User: The target is an HPt domain-containing protein from Flavobacteriaceae: METPNLKVIQQYAQGDAETEKILLDIVIEEFPEEKENYYLHLEAKDSKKTQEAVHKIKHKISILGLEKSYEIANTYEANLLENNFDLQNEFHQILENITSFIASL

The starting nanobody, numbered sequentially along its chain, is: QVQLQESGGGLVQAGGSLRLSCAASGTISKIRSMGWYRQAPGKEREFVATINRYRNTAYADSVKGRFTISRDNAKNTVYLQMNSLKPEDTAVYYCAVKLSYYTEDLYWGQGTQVTVSS

Structure prediction before any mutation:
């Protein structure tokens, strides 16, 4: 299972610990609402709004160094544009991996 | 255990307005979203609107621009303001809560009748 990490954040911060904390704090603060908004639109079966929610969450997937998960999210996003929900369960597992990572901090 | 109490249904002329309320009590800390579904005679129950604790909202296409969902977190109550009502909106409206993202299970109120006459 692919594990979230801080390598991308560290690259963006260029070794500045304060910048690393700011970037990580943004992820911690924003991800929970992004996750709940995704499930809200999924409940409505609104594939376009669900795709937009996935697109927003991809930024968090990327900054947490989740390269394989990012490709899954890309494919799921493309599926949603075609009103296709394939890879929904795989995407939900990615959300739980990130949730667990944030809780461990 | 969550308990749901709907109110606000009734008879209204086309073009009129109604406001539905649903108060939740009991084990409310587990509620992820609250919303409304409706069932017209002889039809399947269909999604109307939902709102989460961040006040993000989603609506069925058939009600966008006419219905507004809102919530009062202090009272654990959601409201559905229904404007520009049409005969096609006639249905039993059910309050529904989602307690988990990992199942499609919804927990339902008893329903309130909305009847829109022409």
């Amino acid at each position: 299972m692919e594990t979230p990490n801080l390598k991308v954040i560290q690259q963006y911060a260029q070794g500045d610990a304060e910048t690393e904390k700011i970037l990580l704090d943004i992820v911690i603060e924003e991800f929970p609402e992004e996750k709940e908004n995704y499930y809200l639109h999924l409940e409505a079966k609104d594939s376009k709004k669900t795709q937009e929610a996935v697109h927003k969450i991809k930024h968090k997937i990327s900054i947490l160094g989740l390269e394989k998960s990012y490709e899954i999210a890309n494919t799921y996003e493309a599926n949603l544009l075609e009103n296709n929900f394939d890879l929904q369960n795989e995407f939900h597992q990615i959300l739980e991996n990130i949730t667990s990572f944030i809780a461990s901090l | 255990q969550v308990q749901l109490q709907e109110s606000g249904g009734g008879l209204v002329q086309a073009g009129g307005s109604l406001r539905l309320s649903c108060a939740a009590s009991g084990t409310i800390s587990k509620i992820r979203s609250m919303g409304w579904y409706r069932q017209a005679p002889g039809k399947e129950r269909e999604f109307v609107a939902t709102i989460n604790r961040y006040r993000n909202t989603a609506y069925a296409d058939s009600v966008k621009g006419r219905f507004t969902i809102s919530r009062d977190n202090a009272k654990n109550t959601v409201y559905l303001q229904m404007n520009s009502l049409k005969p096609e909106d006639t249905a039993v409206y059910y309050c529904a809560v989602k307690l988990s993202y990992y199942t499609e299970d919804l927990y339902w109120g008893q329903g309130t009748q909305v009847t829109v006459s022409s």

All structures and binding effects here are computed predictions that only experiments could confirm.

How does the nanobody fare with tryptophan in place of Arg32, leucine in place of Ile51, threonine in place of Asn52 and methionine in place of Tyr54?

Reply: It ranks far worse than the start. Originally, Tyr54 in CDR2 lies against the target's Pro32, Glu33 and Glu36, while Asn52 meets target Leu40. The candidate has no reliable docking arrangement, so its new contacts are unknown and no single change can be blamed.

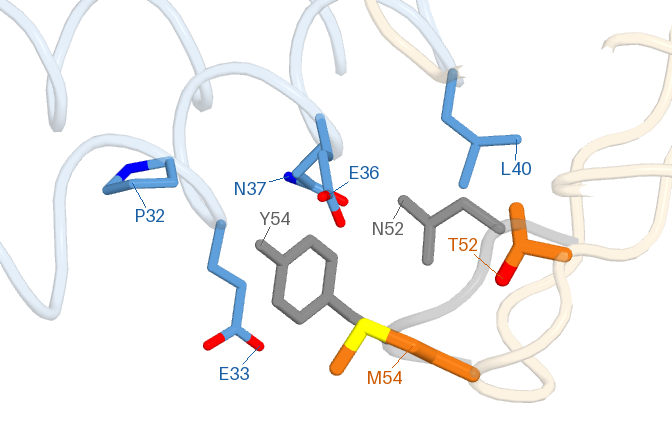
Methionine in place of Tyr54 and threonine in place of Asn52 near target Pro32, Glu36 and Leu40, with old side chains gray, new ones orange and target residues blue. These views use one predicted model apiece and draw its polar contacts as dashes; the text follows the consensus of the predictions, so the two can differ.

User: What about proline in place of both Ile51 and Asn56, lysine in place of Tyr102 and isoleucine in place of Leu106?

Reply: This scores far below the start and cannot be placed with confidence. It removes the side chains that hydrogen-bond to target Glu33 and Glu96, Asn56 and Tyr102 respectively. The prolines may also distort CDR2.

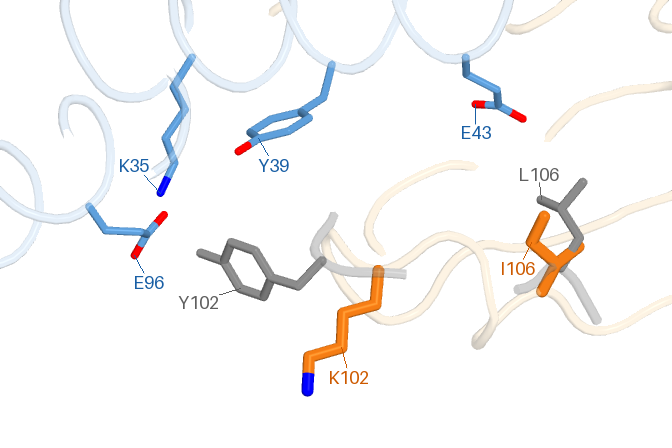
Lysine in place of Tyr102 and isoleucine in place of Leu106, overlaid on the earlier pose near target Tyr39, Glu43 and Glu96.

User: And alanine in place of Tyr54, with proline in place of Thr57?

Reply: Binding is predicted to weaken greatly, with no dependable pose. Alanine probably cannot cover the stretch of target helix beneath the tyrosine ring. Thr57 only grazes target Leu40 and His41, but proline there could strain the backbone.

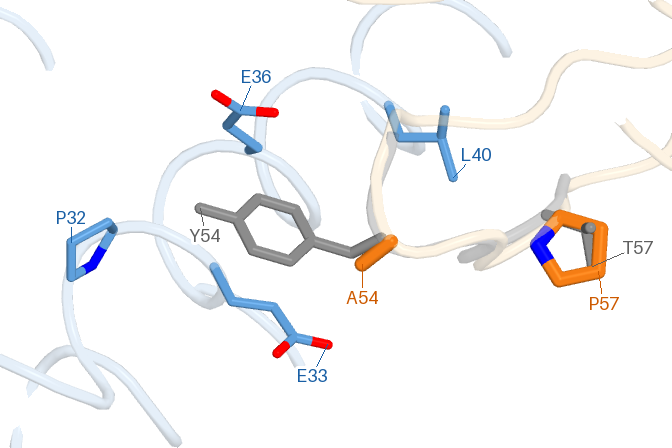
Alanine in place of Tyr54 and proline in place of Thr57, overlaid on the earlier pose near target Pro32, Glu33, Glu36 and Leu40.

User: How about isoleucine in place of Arg53 and arginine in place of Lys98?

Reply: The modelled interface improves, and this becomes the working design. In CDR3, Lys98 merely rests against target Glu43, whereas arginine forms a salt bridge, plausibly helped by its reach and broad charged tip. Position 53 trades its salt bridge with target Glu36 for packing, and the binder's Arg32 takes over the bridge. The binder's Asn52 and Asn56 also gain hydrogen bonds to target Asn37. Either change, or both, could account for the gain.

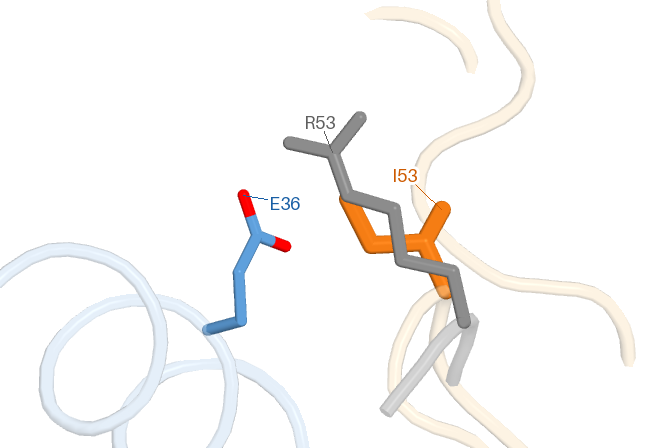
Isoleucine in place of Arg53 beside target Glu36.

User: What does tyrosine in place of Thr50 do?

Reply: It ranks far worse than the working design. Thr50 in CDR2 fits against target Leu40 and Glu43, and with tyrosine no convincing complex emerges. The likely reason is too little room for a ring.

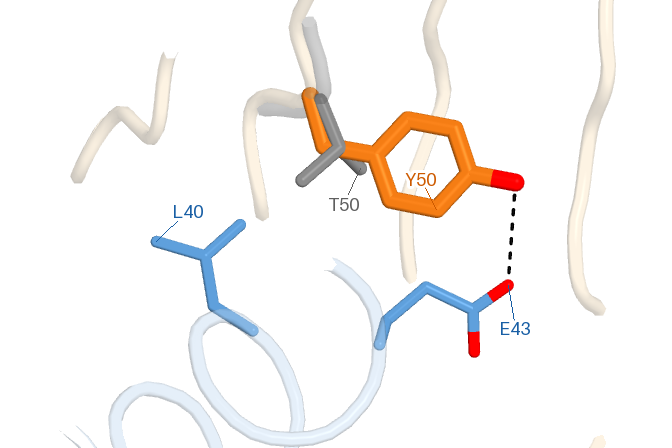
Tyrosine in place of Thr50 near target Leu40 and Glu43.

User: Suppose we have proline in place of Arg32, alanine in place of Asn52, histidine in place of Arg98 and aspartate in place of Tyr102?

Reply: The modelled interface deteriorates sharply. Proline and histidine only brush target Glu36 and Glu43, where the arginines make salt bridges. Alanine still packs but loses Asn52's hydrogen bonds to target Asn37 and the Glu36 backbone. Aspartate brings negative charge close to target Glu96, and the binder's Asn56 and Tyr101 lose hydrogen bonding too. Any of these could contribute.

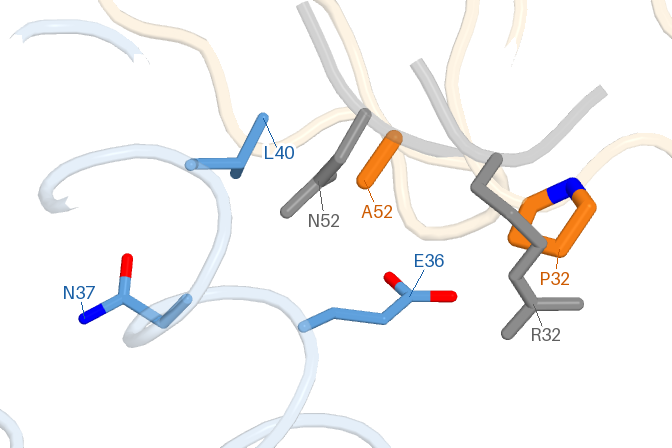
Alanine in place of Asn52 and proline in place of Arg32 near target Glu36, Asn37 and Leu40.

User: What of valine in place of Tyr54, tyrosine in place of Asn56, tryptophan in place of Ala58 and serine in place of Tyr102?

Reply: That candidate scores far below the working design, and its placement is uncertain. Ala58 sits against target Leu40, where tryptophan may be too bulky. Losing the ring at 54 and Asn56's bonds to target Glu33 and Asn37 could add to the cost.

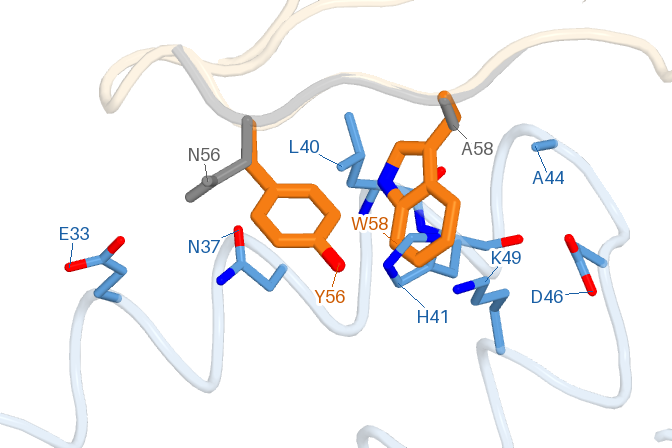
Tryptophan in place of Ala58 and tyrosine in place of Asn56, overlaid on the earlier pose near target Glu33, Asn37, Leu40 and His41.

User: And valine in place of Asn52, with glutamate in place of Tyr54?

Reply: Predicted binding weakens greatly, leaving no trustworthy pose. Valine's side chain cannot make Asn52's hydrogen bonds, and glutamate would face target Glu33 and Glu36, which probably repel it.

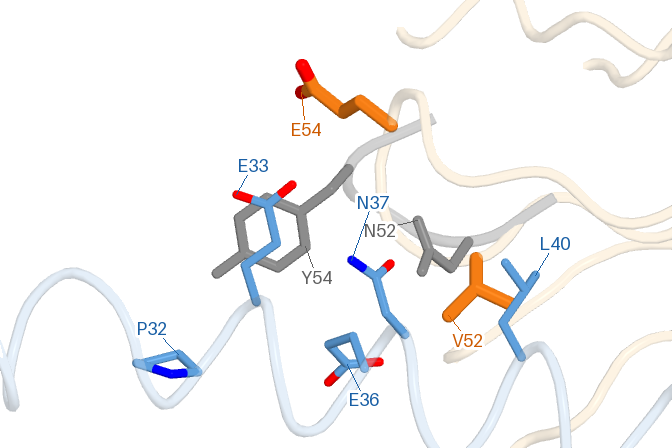
Valine in place of Asn52 and glutamate in place of Tyr54, overlaid on the earlier pose near target Glu33, Glu36 and Asn37.

User: What happens with phenylalanine in place of Tyr54, alanine in place of Thr57, and valine in place of both Leu99 and Thr103?

Reply: It ranks better, so all four changes enter the working design. Phenylalanine keeps the contacts with target Pro32, Glu33 and Glu36, suggesting that the tyrosine hydroxyl is dispensable. Ala57 only skims target Leu40, and positions 99 and 103 have no consistent target contact before or after. The contacts do not explain the gain.

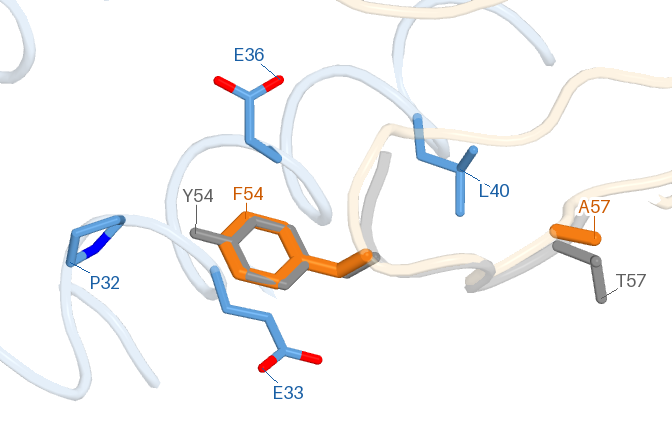
Phenylalanine in place of Tyr54 and alanine in place of Thr57 near target Pro32, Glu33, Glu36 and Leu40.

User: How about tyrosine in place of Ile51 and lysine in place of Phe54?

Reply: This scores far below the new working design, without a reliable pose. Lysine might seem suited to the target's glutamates, but it lacks the flat face that phenylalanine lays on the helix. Ile51 hardly reaches the target, so tyrosine there may instead disturb the nanobody's own packing.

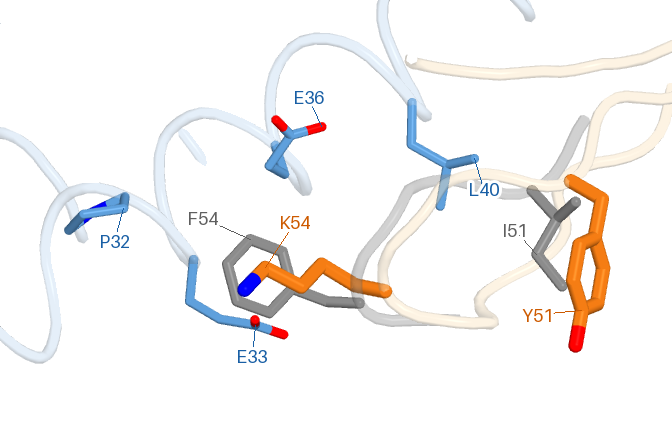
Lysine in place of Phe54 and tyrosine in place of Ile51 near target Pro32, Glu33, Glu36 and Leu40.

User: What about aspartate in place of Asn56?

Reply: The modelled interface deteriorates. Asn56 hydrogen-bonds to target Glu33 and Asn37. Aspartate has nearly the same shape, but its side chain cannot donate a hydrogen bond, and it sets a negative charge beside Glu33. The binder's Asn52 also loses its bonds to the target, suggesting that the two asparagines work together.

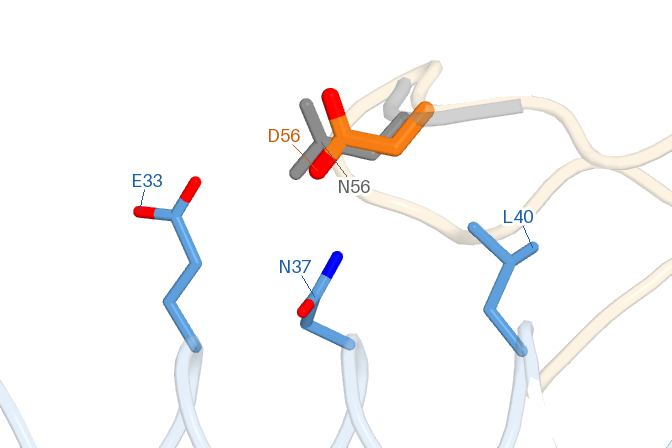
Aspartate in place of Asn56 near target Glu33, Asn37 and Leu40.

User: And glutamate in place of Arg98?

Reply: It is predicted to weaken binding severely, and no credible docking remains. Reversing the charge removes the salt bridge to target Glu43 and presumably turns attraction into repulsion.

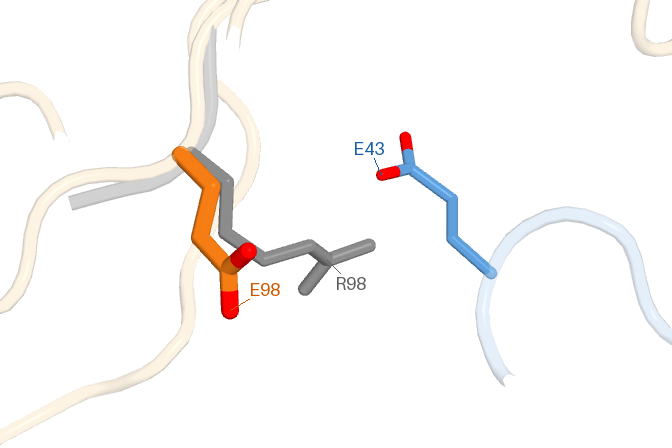
Glutamate in place of Arg98, overlaid on the earlier pose beside target Glu43.

User: What follows from proline in place of Ile51 and threonine in place of Tyr101?

Reply: The candidate ranks far worse, with its position unresolved. Tyr101 in CDR3 lies against target Glu36 and Tyr39 and hydrogen-bonds to that glutamate. Threonine is probably too short to do the same, though the proline could also be responsible.

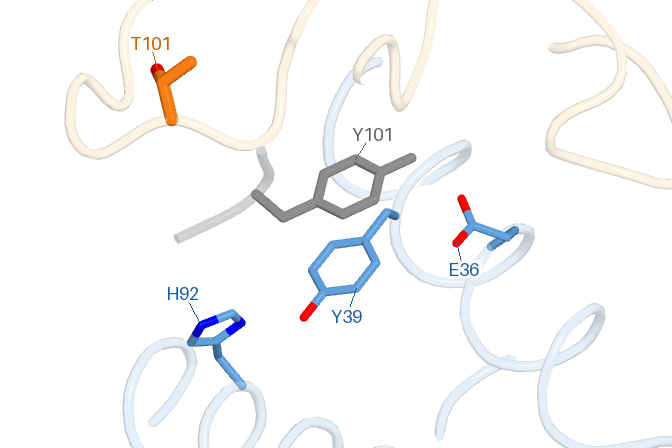
Threonine in place of Tyr101, overlaid on the earlier pose near target Glu36, Tyr39 and His92.

User: How does lysine in place of Ser33 fare?

Reply: It scores far below the working design and yields no dependable complex. Ser33 in CDR1 hydrogen-bonds to target Glu43. Lysine offers the complementary charge, but probably cannot fit where a short serine already reaches its partner.

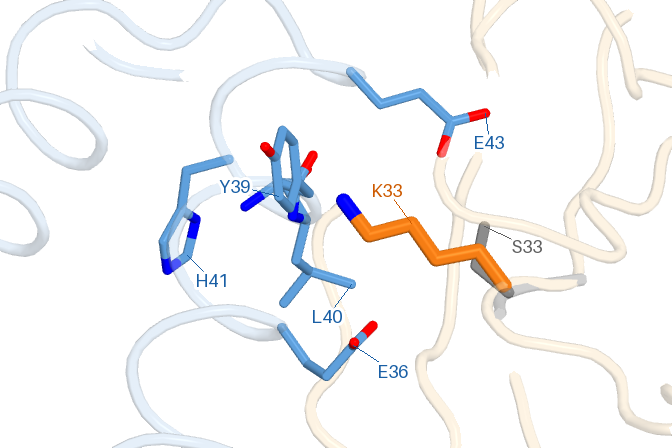
Lysine in place of Ser33, overlaid on the earlier pose near target Tyr39, Leu40 and Glu43.

User: What about asparagine in place of Thr50, phenylalanine in place of Ile53, aspartate in place of Asn56 and leucine in place of Ala58?

Reply: Binding is predicted to weaken sharply, and the docking is uncertain. Aspartate at 56 is already unfavorable alone. Larger residues at 50 and 58 may also crowd target Leu40 and disrupt the hydrogen bond that Thr50 makes to target Glu43.

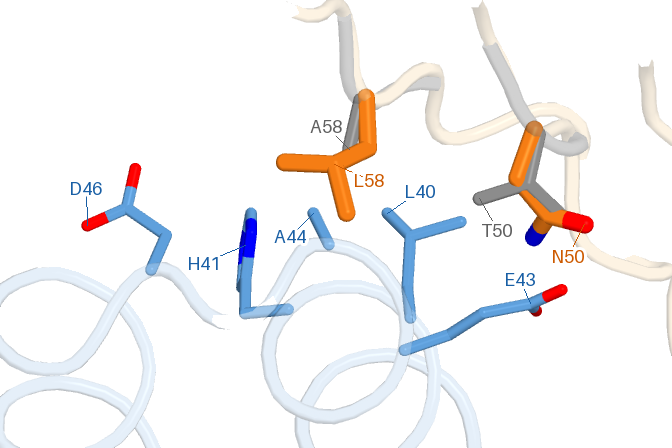
Leucine in place of Ala58 and asparagine in place of Thr50, overlaid on the earlier pose near target Leu40, Glu43 and Ala44.

User: And tyrosine in place of Asn52, with valine in place of Tyr101?

Reply: This ranks far worse, with no well-defined pose. Both original residues hydrogen-bond to target Glu36, Asn52 through that residue's backbone. Tyrosine may be too large at 52, while valine at 101 offers neither ring nor hydroxyl.

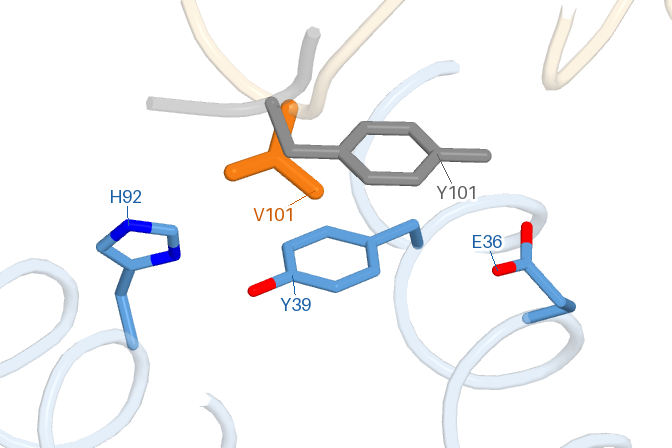
Valine in place of Tyr101, overlaid on the earlier pose near target Glu36, Tyr39 and His92.

User: How about aspartate in place of Asn52 and leucine in place of Ala58?

Reply: The pair scores far below the working design and cannot be positioned reliably. Aspartate would replace a hydrogen-bond donor with negative charge near target Glu36, and leucine may overfill alanine's space against target Leu40. Their effects cannot be separated.

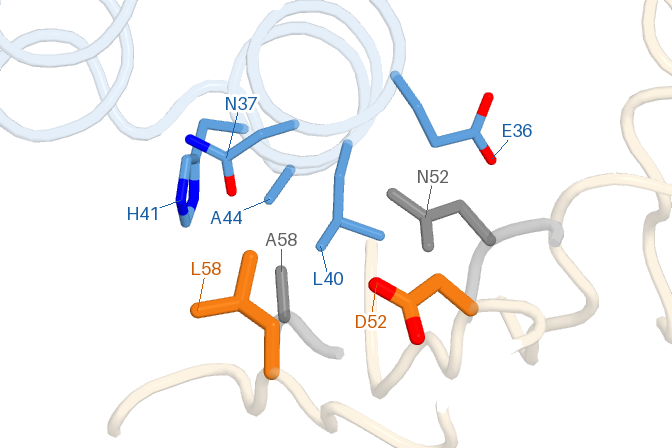
Aspartate in place of Asn52 and leucine in place of Ala58 near target Glu36, Asn37 and Leu40.

User: What does aspartate in place of Tyr102 do alone?

Reply: It is predicted to strengthen binding and joins the working design. Tyr102 leans on target His92, whereas aspartate makes no lasting target contact. Nearby, the binder's Tyr101 gains packing against target Lys35, and its Val103 against target Tyr39 and Leu42. In exchange, the binder's Tyr37 and Thr50 lose hydrogen bonds to target Glu43, and its Asn52 loses packing against target Leu40.

The benefit may come from CDR3 settling differently on the helix. The earlier candidate containing this aspartate probably suffers from its accompanying changes.

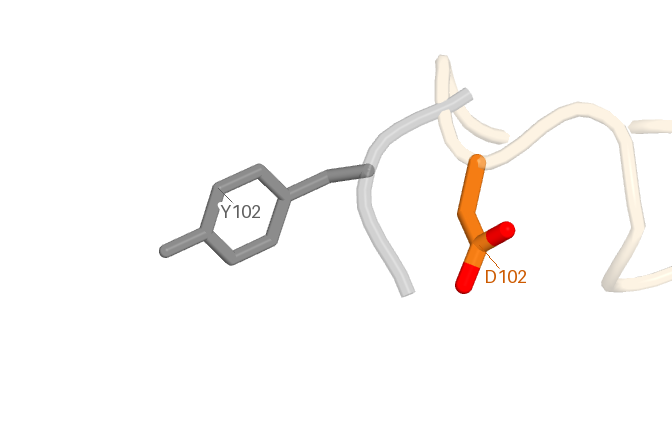
Aspartate in place of Tyr102, with the old binder overlaid on the new pose and no target residue close enough to be drawn.

User: Which design ranks best overall?

Reply: The working design with Asp102 does, ranking far better than the start with a confidently predicted interface. It also carries Ile53, Phe54, Ala57, Arg98, Val99 and Val103, and reads: QVQLQESGGGLVQAGGSLRLSCAASGTISKIRSMGWYRQAPGKEREFVATINIFRNAAYADSVKGRFTISRDNAKNTVYLQMNSLKPEDTAVYYCAVRVSYDVEDLYWGQGTQVTVSS

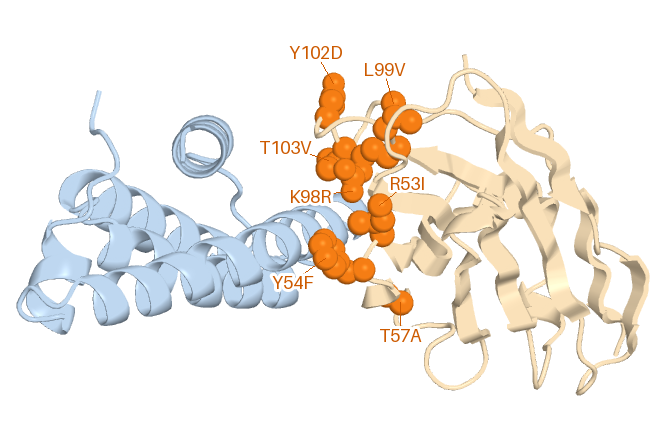
The whole final complex, with the target pale blue, the binder pale orange and side chains that differ from the start as orange spheres.

User: What does this target want from a binder?

Reply: The predictions favor positive charges and hydrogen-bond donors placed precisely along an acidic helix. The binder's Arg32 and Arg98 pair with target Glu36 and Glu43, and its small Ser33 also bonds to Glu43. Neutral asparagines at binder positions 52 and 56 together engage target Glu33, Asn37 and the Glu36 backbone. The binder's Glu104 pairs with target Lys45.

For packing, they favor an aromatic ring at 54 over target Pro32, Glu33 and Glu36, tyrosine at 101 and valine at 103 around target Tyr39, and small residues at 50 and 58 against target Leu40. Framework Phe47 covers target Ala44.

Single changes argue against acidic residues at binder positions 56 and 98, a bulky ring at 50 and a long side chain at 33, even a positive one. Prolines in CDR2, bulk at 58, replacing Asn52 and losing the rings at 54 or 101 also look unfavorable, though that evidence comes only from combined changes.